How does a small helical protein grip a surface where short nonpolar side chains lie among charged groups and exposed backbone? Covering the nonpolar atoms is favorable, but each polar group stripped of water needs a new partner. This is the problem posed by our target, a putative PIN family toxin component of a toxin-antitoxin system from Desulfovibrionales.

The target sequence is: MTKAERFVIDSNVLISAALRASGPPAGLLEALHRSTAVLLFSHETQAELVSRLMKNKFDRYVSVPMRQRFLAQLDAVSEYVPIVNRPMGCRDPEDDIFLETAVNGNADCLITGDKDLLAMHPFQGIPILLPAQGLMLFFSG

The starting design, a 72-residue minibinder, is: MSKEEQIKIIKKMLKKLRNIYKIVFILEDRIDKSDDSGSEKNKKIKKILEKIQLILQAKIQELREILHALQQ

The two are predicted to dock like this:
Amino acid sequence: MTKAERFVIDSNVLISAALRASGPPAGLLEALHRSTAVLLFSHETQAELVSRLMKNKFDRYVSVPMRQRFLAQLDAVSEYVPIVNRPMGCRDPEDDIFLETAVNGNADCLITGDKDLLAMHPFQGIPILLPAQGLMLFFSG
Amino acid sequence: MSKEEQIKIIKKMLKKLRNIYKIVFILEDRIDKSDDSGSEKNKKIKKILEKIQLILQAKIQELREILHALQQ
Repeated sequence: MTKAERFVIDSNVLISAALRASGPPAGLLEALHRSTAVLLFSHETQAELVSRLMKNKFDRYVSVPMRQRFLAQLDAVSEYVPIVNRPMGCRDPEDDIFLETAVNGNADCLITGDKDLLAMHPFQGIPILLPAQGLMLFFSG
Repeated sequence: MSKEEQIKIIKKMLKKLRNIYKIVFILEDRIDKSDDSGSEKNKKIKKILEKIQLILQAKIQELREILHALQQ
């Protein structure tokens, strides 16, 4: 079985990991930090994550400094991929940046809970997986 | 040196820094989970690890900005 090394992870999964210490999203980030795998961002997908995670509505769950530390920790284990905002065919065009990042970054998979993205699996040979399915790739052998 | 060669070198440096950061992360996690995590020795080691993390984060950001400029 092939070990996945290059991941794109959608913002909602990363936000869930920032807000909760348990479950597949948190497990994915732990596995990412403990392996040779890399998280792929474009500037566009990173900007979306920052914009959403730093909204005031999260202040009562996780402090601003803790969310900033989470973002810094992710950034340190990430590789940045240039994109040109090409249409990729998503029902929600704002999700095109995740697919373009995955294609341009030679991702081994895209991790999401979004049913519209999951329905596009596989995209140009790139698996689109639920967080629990993505976590299983770290244990395949 | 060509832009392509500079890009390859910076990507290689970023990969090395990322791997070092992960090692530091694991070491800090081991201290946090140890029975004597609050000891004077472990508090001092953790402070050093946190300083190293900040240095690595700053260098990664610097190299990433150079890489971004080269890819324009």

All structures and binding outcomes here are computed, and none is measured. The binder meets the target with two helices, and every mutation is made in the binder.

The first variant changes Gln53 to Glu, Gln57 to Phe, Arg64 to Leu and Gln71 to Val, all in helix 2. The glutamines make little or no contact, whereas Arg64 forms a salt bridge with target Asp75, hydrogen bonds to the backbone of Asp75 and Ser78, and rests against Tyr80. With these mutations included, the binder is predicted to fall far short of the starting design. No reliable bound structure emerges. Leucine cannot replace arginine's polar bonds, a plausible cause, although the other mutations may contribute.

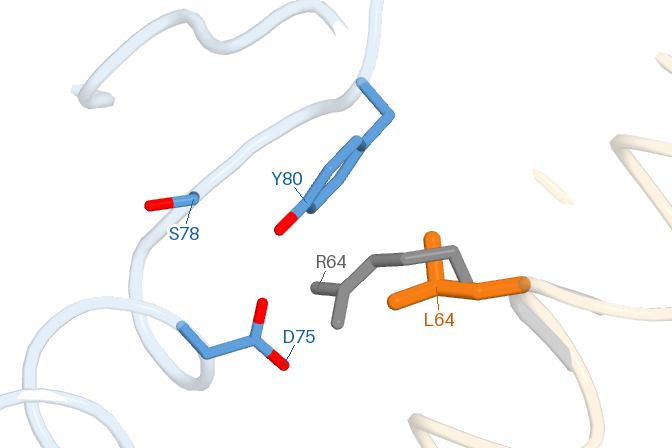
Arg64 to Leu, overlaid on the earlier pose, with the old side chain gray, the new one orange, and target Asp75, Ser78 and Tyr80 blue. In every panel, a dashed line is a polar contact in that particular model; a bond that most other predictions lack is treated as absent in the text.

Next, Phe25 changes to Gln and His68 to Ser. Phe25, in helix 1, lies against target His33 and Gln73, while His68, in helix 2, grazes target His43. The modelled complex is likely looser than with the starting design. Gln25 touches and hydrogen bonds to target His33 but gives up Gln73, and Ser68 has no lasting contact. The new bond may not repay the lost packing.

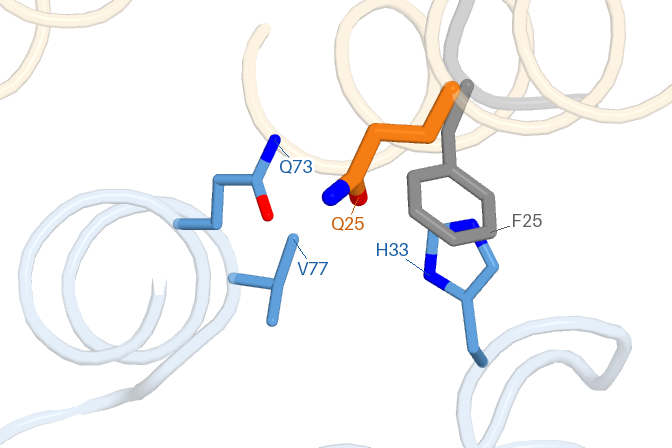
Phe25 to Gln, with target His33, Gln73 and Val77.

Another variant combines Phe25 to Ile with Arg64 to Gln, replacing the ring on target His33 and the charged partner of target Asp75. Think of this pair as a large predicted downgrade to binding. The binder cannot be placed with confidence. Neutral glutamine cannot form a salt bridge, but that effect is inseparable here from losing the ring.

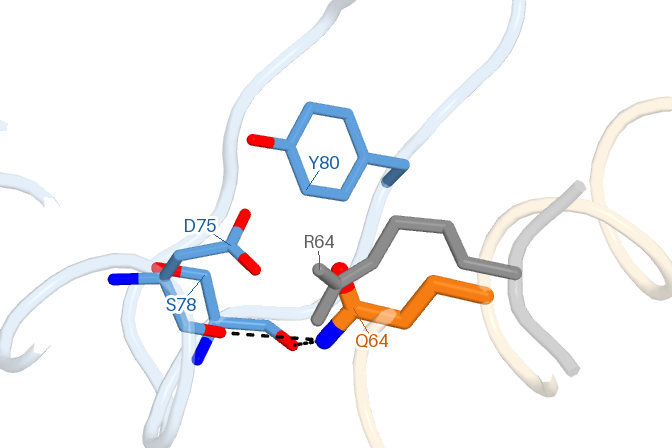
Arg64 to Gln, with target Asp75, Ser78 and Tyr80.

Now consider Arg18 to Glu, Tyr21 to Asn and Arg64 to His. In helix 1, Arg18 covers target Val38 and Val77, and Tyr21 covers target Gln73, Ala76 and Val77; Arg64 pairs with target Asp75. As long as it carries these mutations, the binder is expected to greatly underperform the starting design. Its placement is uncertain, perhaps because the shorter side chains sacrifice both nonpolar cover and the salt bridge.

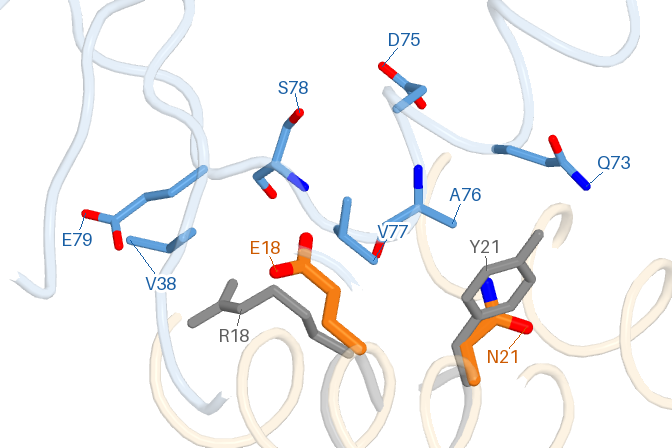
Arg18 to Glu and Tyr21 to Asn, overlaid on the earlier pose near target Val38, Gln73, Ala76 and Val77.

The next mutations are Arg18 to Lys, Ile60 to His and Gln61 to Ser. Arg18 lies on the two target valines; in helix 2, Ile60 meets target Ala76 and Gln61 brushes target Asp75. The predicted complex is far looser than with the starting design and has no dependable geometry. Lysine preserves the charge at position 18, so altered shape there, or a polar ring at 60, may be responsible.

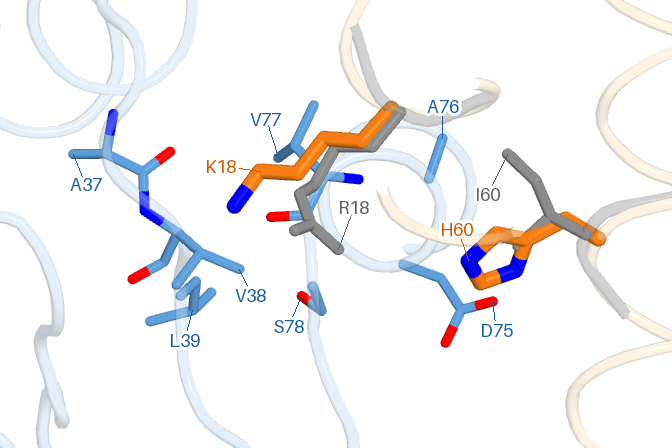
Arg18 to Lys and Ile60 to His, overlaid on the earlier pose near target Val38, Asp75, Ala76 and Val77.

Arg18 to Asp with Phe25 to Met alters the residues covering the target's valines and its His33, respectively. Think of the combination as a large downgrade in computed binding. No clear pose results. Aspartate lacks arginine's long hydrocarbon stem and may leave the valines exposed, though methionine could share the blame.

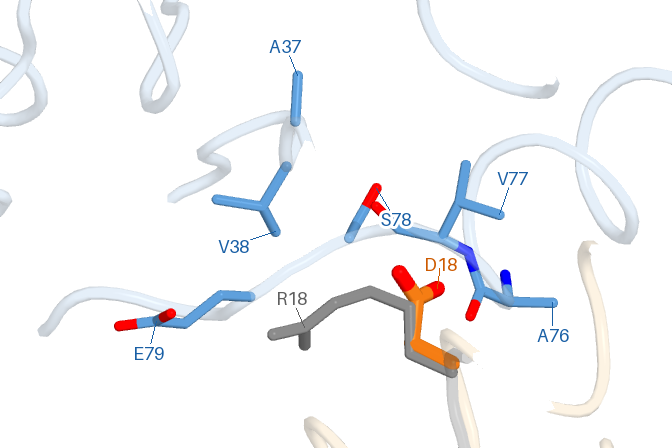
Arg18 to Asp, overlaid on the earlier pose near target Val38, Val77 and Glu79.

Now Ile26 changes to Arg and His68 to Arg. Ile26, in helix 1, leans on target Arg34, and His68 just reaches target His43. With both included, the binder is predicted to outbind the starting design. Arg26 keeps the Arg34 contact and adds a hydrogen bond to the backbone of target His33, while binder Gln57 settles on target Ala72. Arg68 still only grazes His43, so the backbone bond is an attractive explanation, though unproven. Both mutations are carried forward.

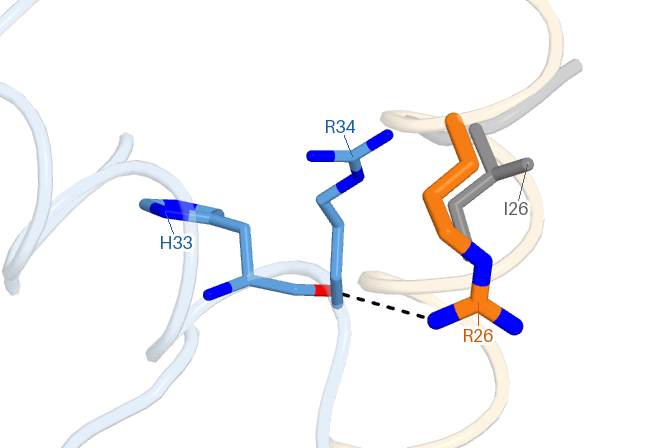
Ile26 to Arg, with target His33 and Arg34.

On this background, Lys59 changes to Met and Ile60 to Val, both in helix 2. Lys59 has no steady target partner, and Ile60 touches target Ala76. The modelled complex is likely far looser than with the best design so far. Neither new residue holds a contact. Valine, one carbon shorter than isoleucine, loses Ala76 in this variant, but removing the neighboring charge may also matter.

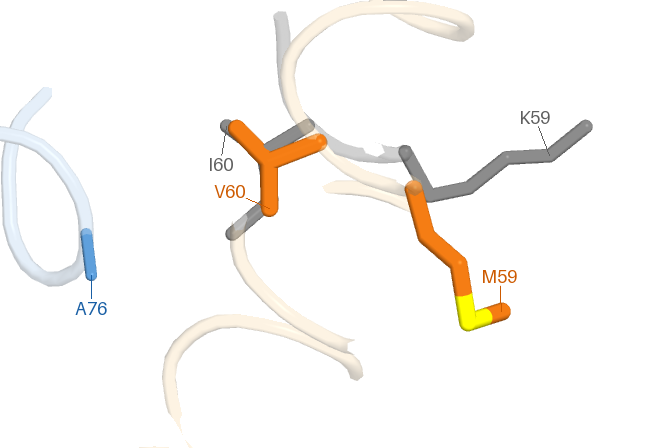
Ile60 to Val and Lys59 to Met, with target Ala76.

Another variant joins Ile60 to Val with Gln61 to Lys and Arg64 to Lys. In the best design so far, Ile60 touches target Ala76, Gln61 hydrogen bonds to target Asp75, and Arg64 engages target Asp75, Ser78 and Tyr80. Think of this trio as a predicted upgrade to binding.

Lys64 retains the salt bridge and backbone bonds and adds a hydrogen bond to target Ser78. Val60 now rests on target Asp75, which Lys61 only brushes. Binder Leu67 and Arg68 reach target Tyr80, while binder Glu28 and Glu50 lose salt bridges to target Arg69. Helix 2 may be seated differently, accommodating valine in this setting. All three mutations are kept.

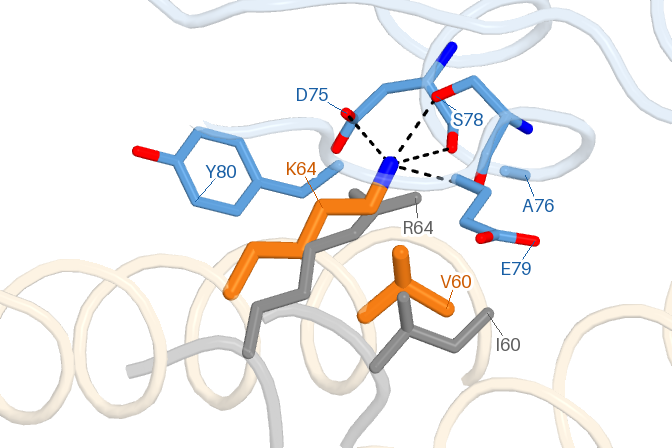
Arg64 to Lys and Ile60 to Val, with target Asp75, Ala76, Ser78 and Tyr80.

Next come Lys22 to Arg and Asp29 to Ser, in helix 1. Lys22 hydrogen bonds to the backbone of target Leu32, Ser35 and Ala37, and Asp29 forms a salt bridge with target Arg34. As long as these are included, the binder is expected to underperform the best design so far. Arg22 trades target Leu32 for Thr36, and Ser29 scarcely reaches Arg34. Lysine's compact ammonium group may fit this loop better, or the missing salt bridge may explain the loss.

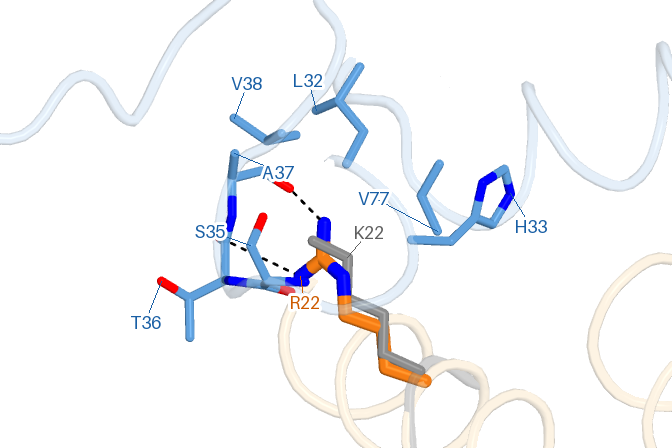
Lys22 to Arg, with target Leu32, Ser35, Thr36 and Ala37.

Consider Tyr21 to Trp, Lys33 to Gly and Gln57 to Asp. Tyr21 covers target Ala76 and Val77, Lys33 in helix 1 sits near the like charge of target Arg34, and Gln57 touches target Ala72. The computed complex is likely far looser than with the best design so far, and its contacts cannot be assigned. Tryptophan may be too bulky, and both glycine and aspartate tend to destabilize helices.

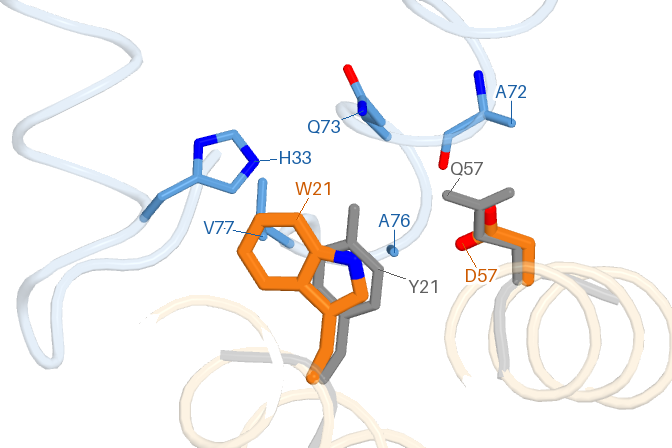
Tyr21 to Trp and Gln57 to Asp, overlaid on the earlier pose near target Ala72, Ala76 and Val77.

Val60 to Ile and Lys64 to Arg restore the starting residues at two positions now touching target Asp75. Think of this as roughly neutral for predicted binding. Ile60 returns to target Ala76, and Arg64 keeps the salt bridge and backbone bonds while taking over target Tyr80 from binder Leu67 and Arg68. Either pairing seems to serve, which suggests that Lys61, still present, contributes to the earlier gain despite its slight contact. Val60 and Lys64 stay.

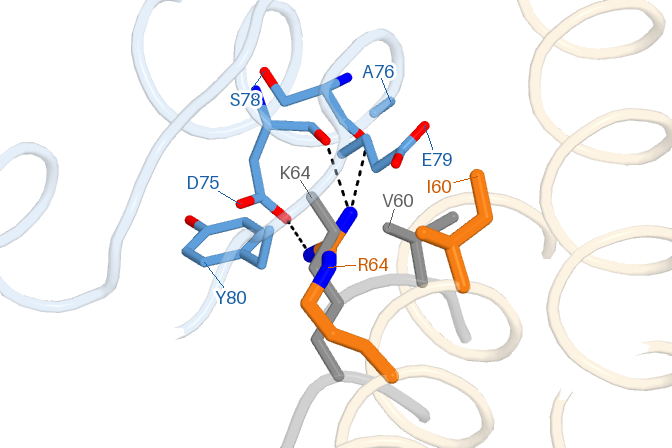
Lys64 to Arg and Val60 to Ile, with target Asp75, Ala76, Ser78 and Tyr80.

Phe25 to Asn and Gln57 to Glu replace residues resting on target His33 and Ala72, respectively. With these included, the binder is predicted to track the best design so far closely. Asn25 hydrogen bonds to the backbone of target His33, and binder Glu57 and Glu50 form salt bridges with target Arg69. However, binder Leu67 and Arg68 leave target Tyr80, so gains and losses may cancel. The variant is not adopted.

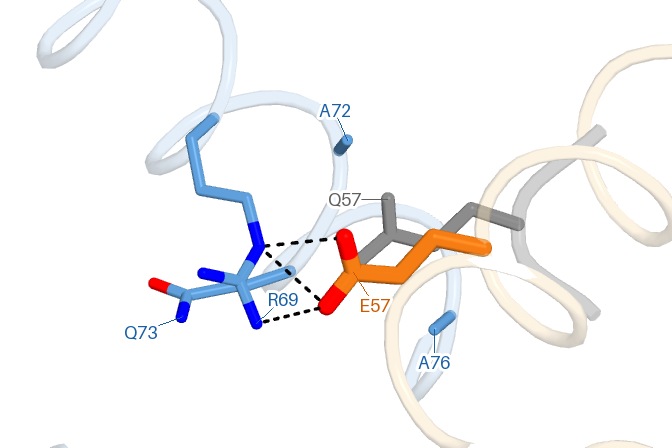
Gln57 to Glu, with target Arg69 and Ala72.

A related variant combines Phe25 to Asn and Gln57 to Glu with Asp32 to Glu and Gln71 to Glu. Asp32, in helix 1, has no steady contact, and Gln71 skims target Tyr80 and Pro82. The modelled complex is likely tighter than with the best design so far. The bonds to target His33 and Arg69 recur, and binder Arg26 gains a hydrogen bond to the backbone of target Arg34. Only Glu32 and Glu71 distinguish this variant from the previous one, yet neither makes a substantial contact, so their benefit has no direct explanation. All four mutations are carried forward.

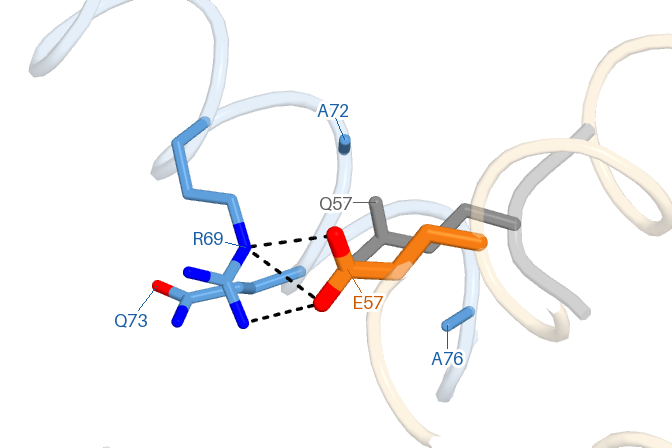
Gln57 to Glu, with target Arg69, Ala72, Gln73 and Ala76.

Now Asn25 changes to Val, Asp29 to Asn, Lys64 to Glu and Glu71 to Gln. The first three bond to target His33, Arg34 and Asp75, respectively, while Glu71 skims target Tyr80. Think of this set as a large predicted downgrade. No trustworthy pose remains. Glu64 would face the negative charge of target Asp75 with no hydrogen bonds to donate, probably compounding the losses in helix 1.

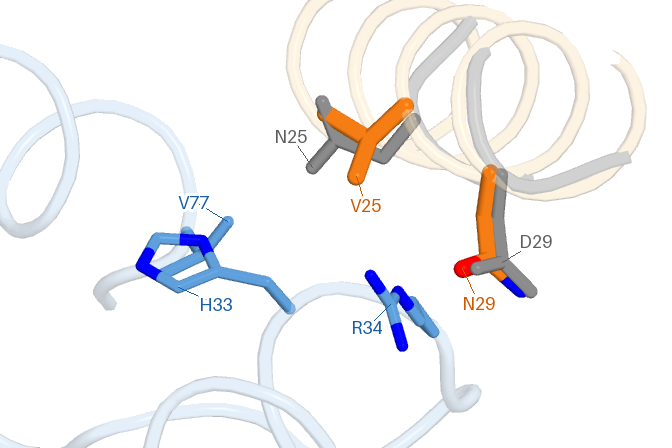
Asp29 to Asn and Asn25 to Val, overlaid on the earlier pose near target His33, Arg34 and Val77.

Another variant changes Ile20 to Glu in helix 1, and Gln53 to Lys and Glu65 to Ala in helix 2. Only Gln53 reaches the target, lightly, at Arg69. As long as these are included, the binder is expected to fall far below the best design so far. The bound structure is unresolved, so contacts offer no explanation. Glu20 might disturb the binder's own packing, or Lys53 might repel target Arg69.

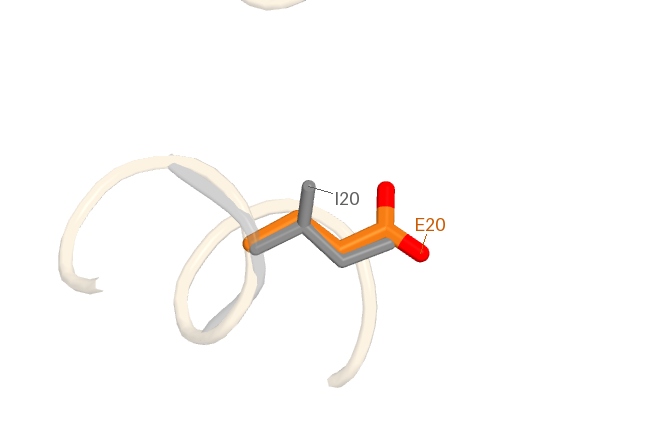
Ile20 to Glu, overlaid on the earlier pose, with no target residue close enough to draw.

The best design overall carries Arg26, Arg68, Val60, Lys61, Lys64, Asn25, Glu32, Glu57 and Glu71. It is predicted to bind far better than the start, through a confidently modelled interface.

Its sequence is: MSKEEQIKIIKKMLKKLRNIYKIVNRLEDRIEKSDDSGSEKNKKIKKILEKIQLILEAKVKELKEILRALEQ

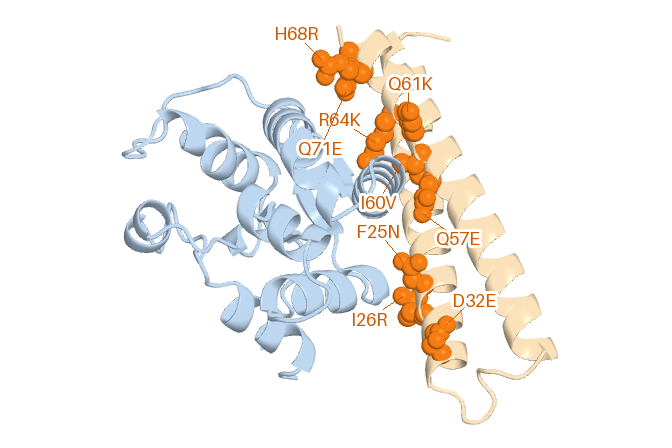
The final complex, with the target pale blue, the binder pale orange, and side chains that differ from the start as orange spheres.

In helix 1, the predictions favor Arg18 and Tyr21 covering the target's nonpolar patch of Val38, Ala76 and Val77. They favor hydrogen bond donors, Lys22, Asn25 and Arg26, along the target backbone from Leu32 to Ala37, and acidic Asp29 beside target Arg34. In helix 2, they favor glutamates at 50 and 57 facing target Arg69, isoleucine or, with suitable neighbors, valine at 60, and lysine or arginine at 64 to engage target Asp75 and Ser78. Lys61 and the pair Glu32 and Glu71 appear to help from the margins.

The predictions disfavor variants that remove the positive charge at 64, replace Arg18 or Tyr21, change Lys22 and Asp29 together, or put a charge at Ile20. Because these mutations come in groups, each warning applies most firmly to the combination tested.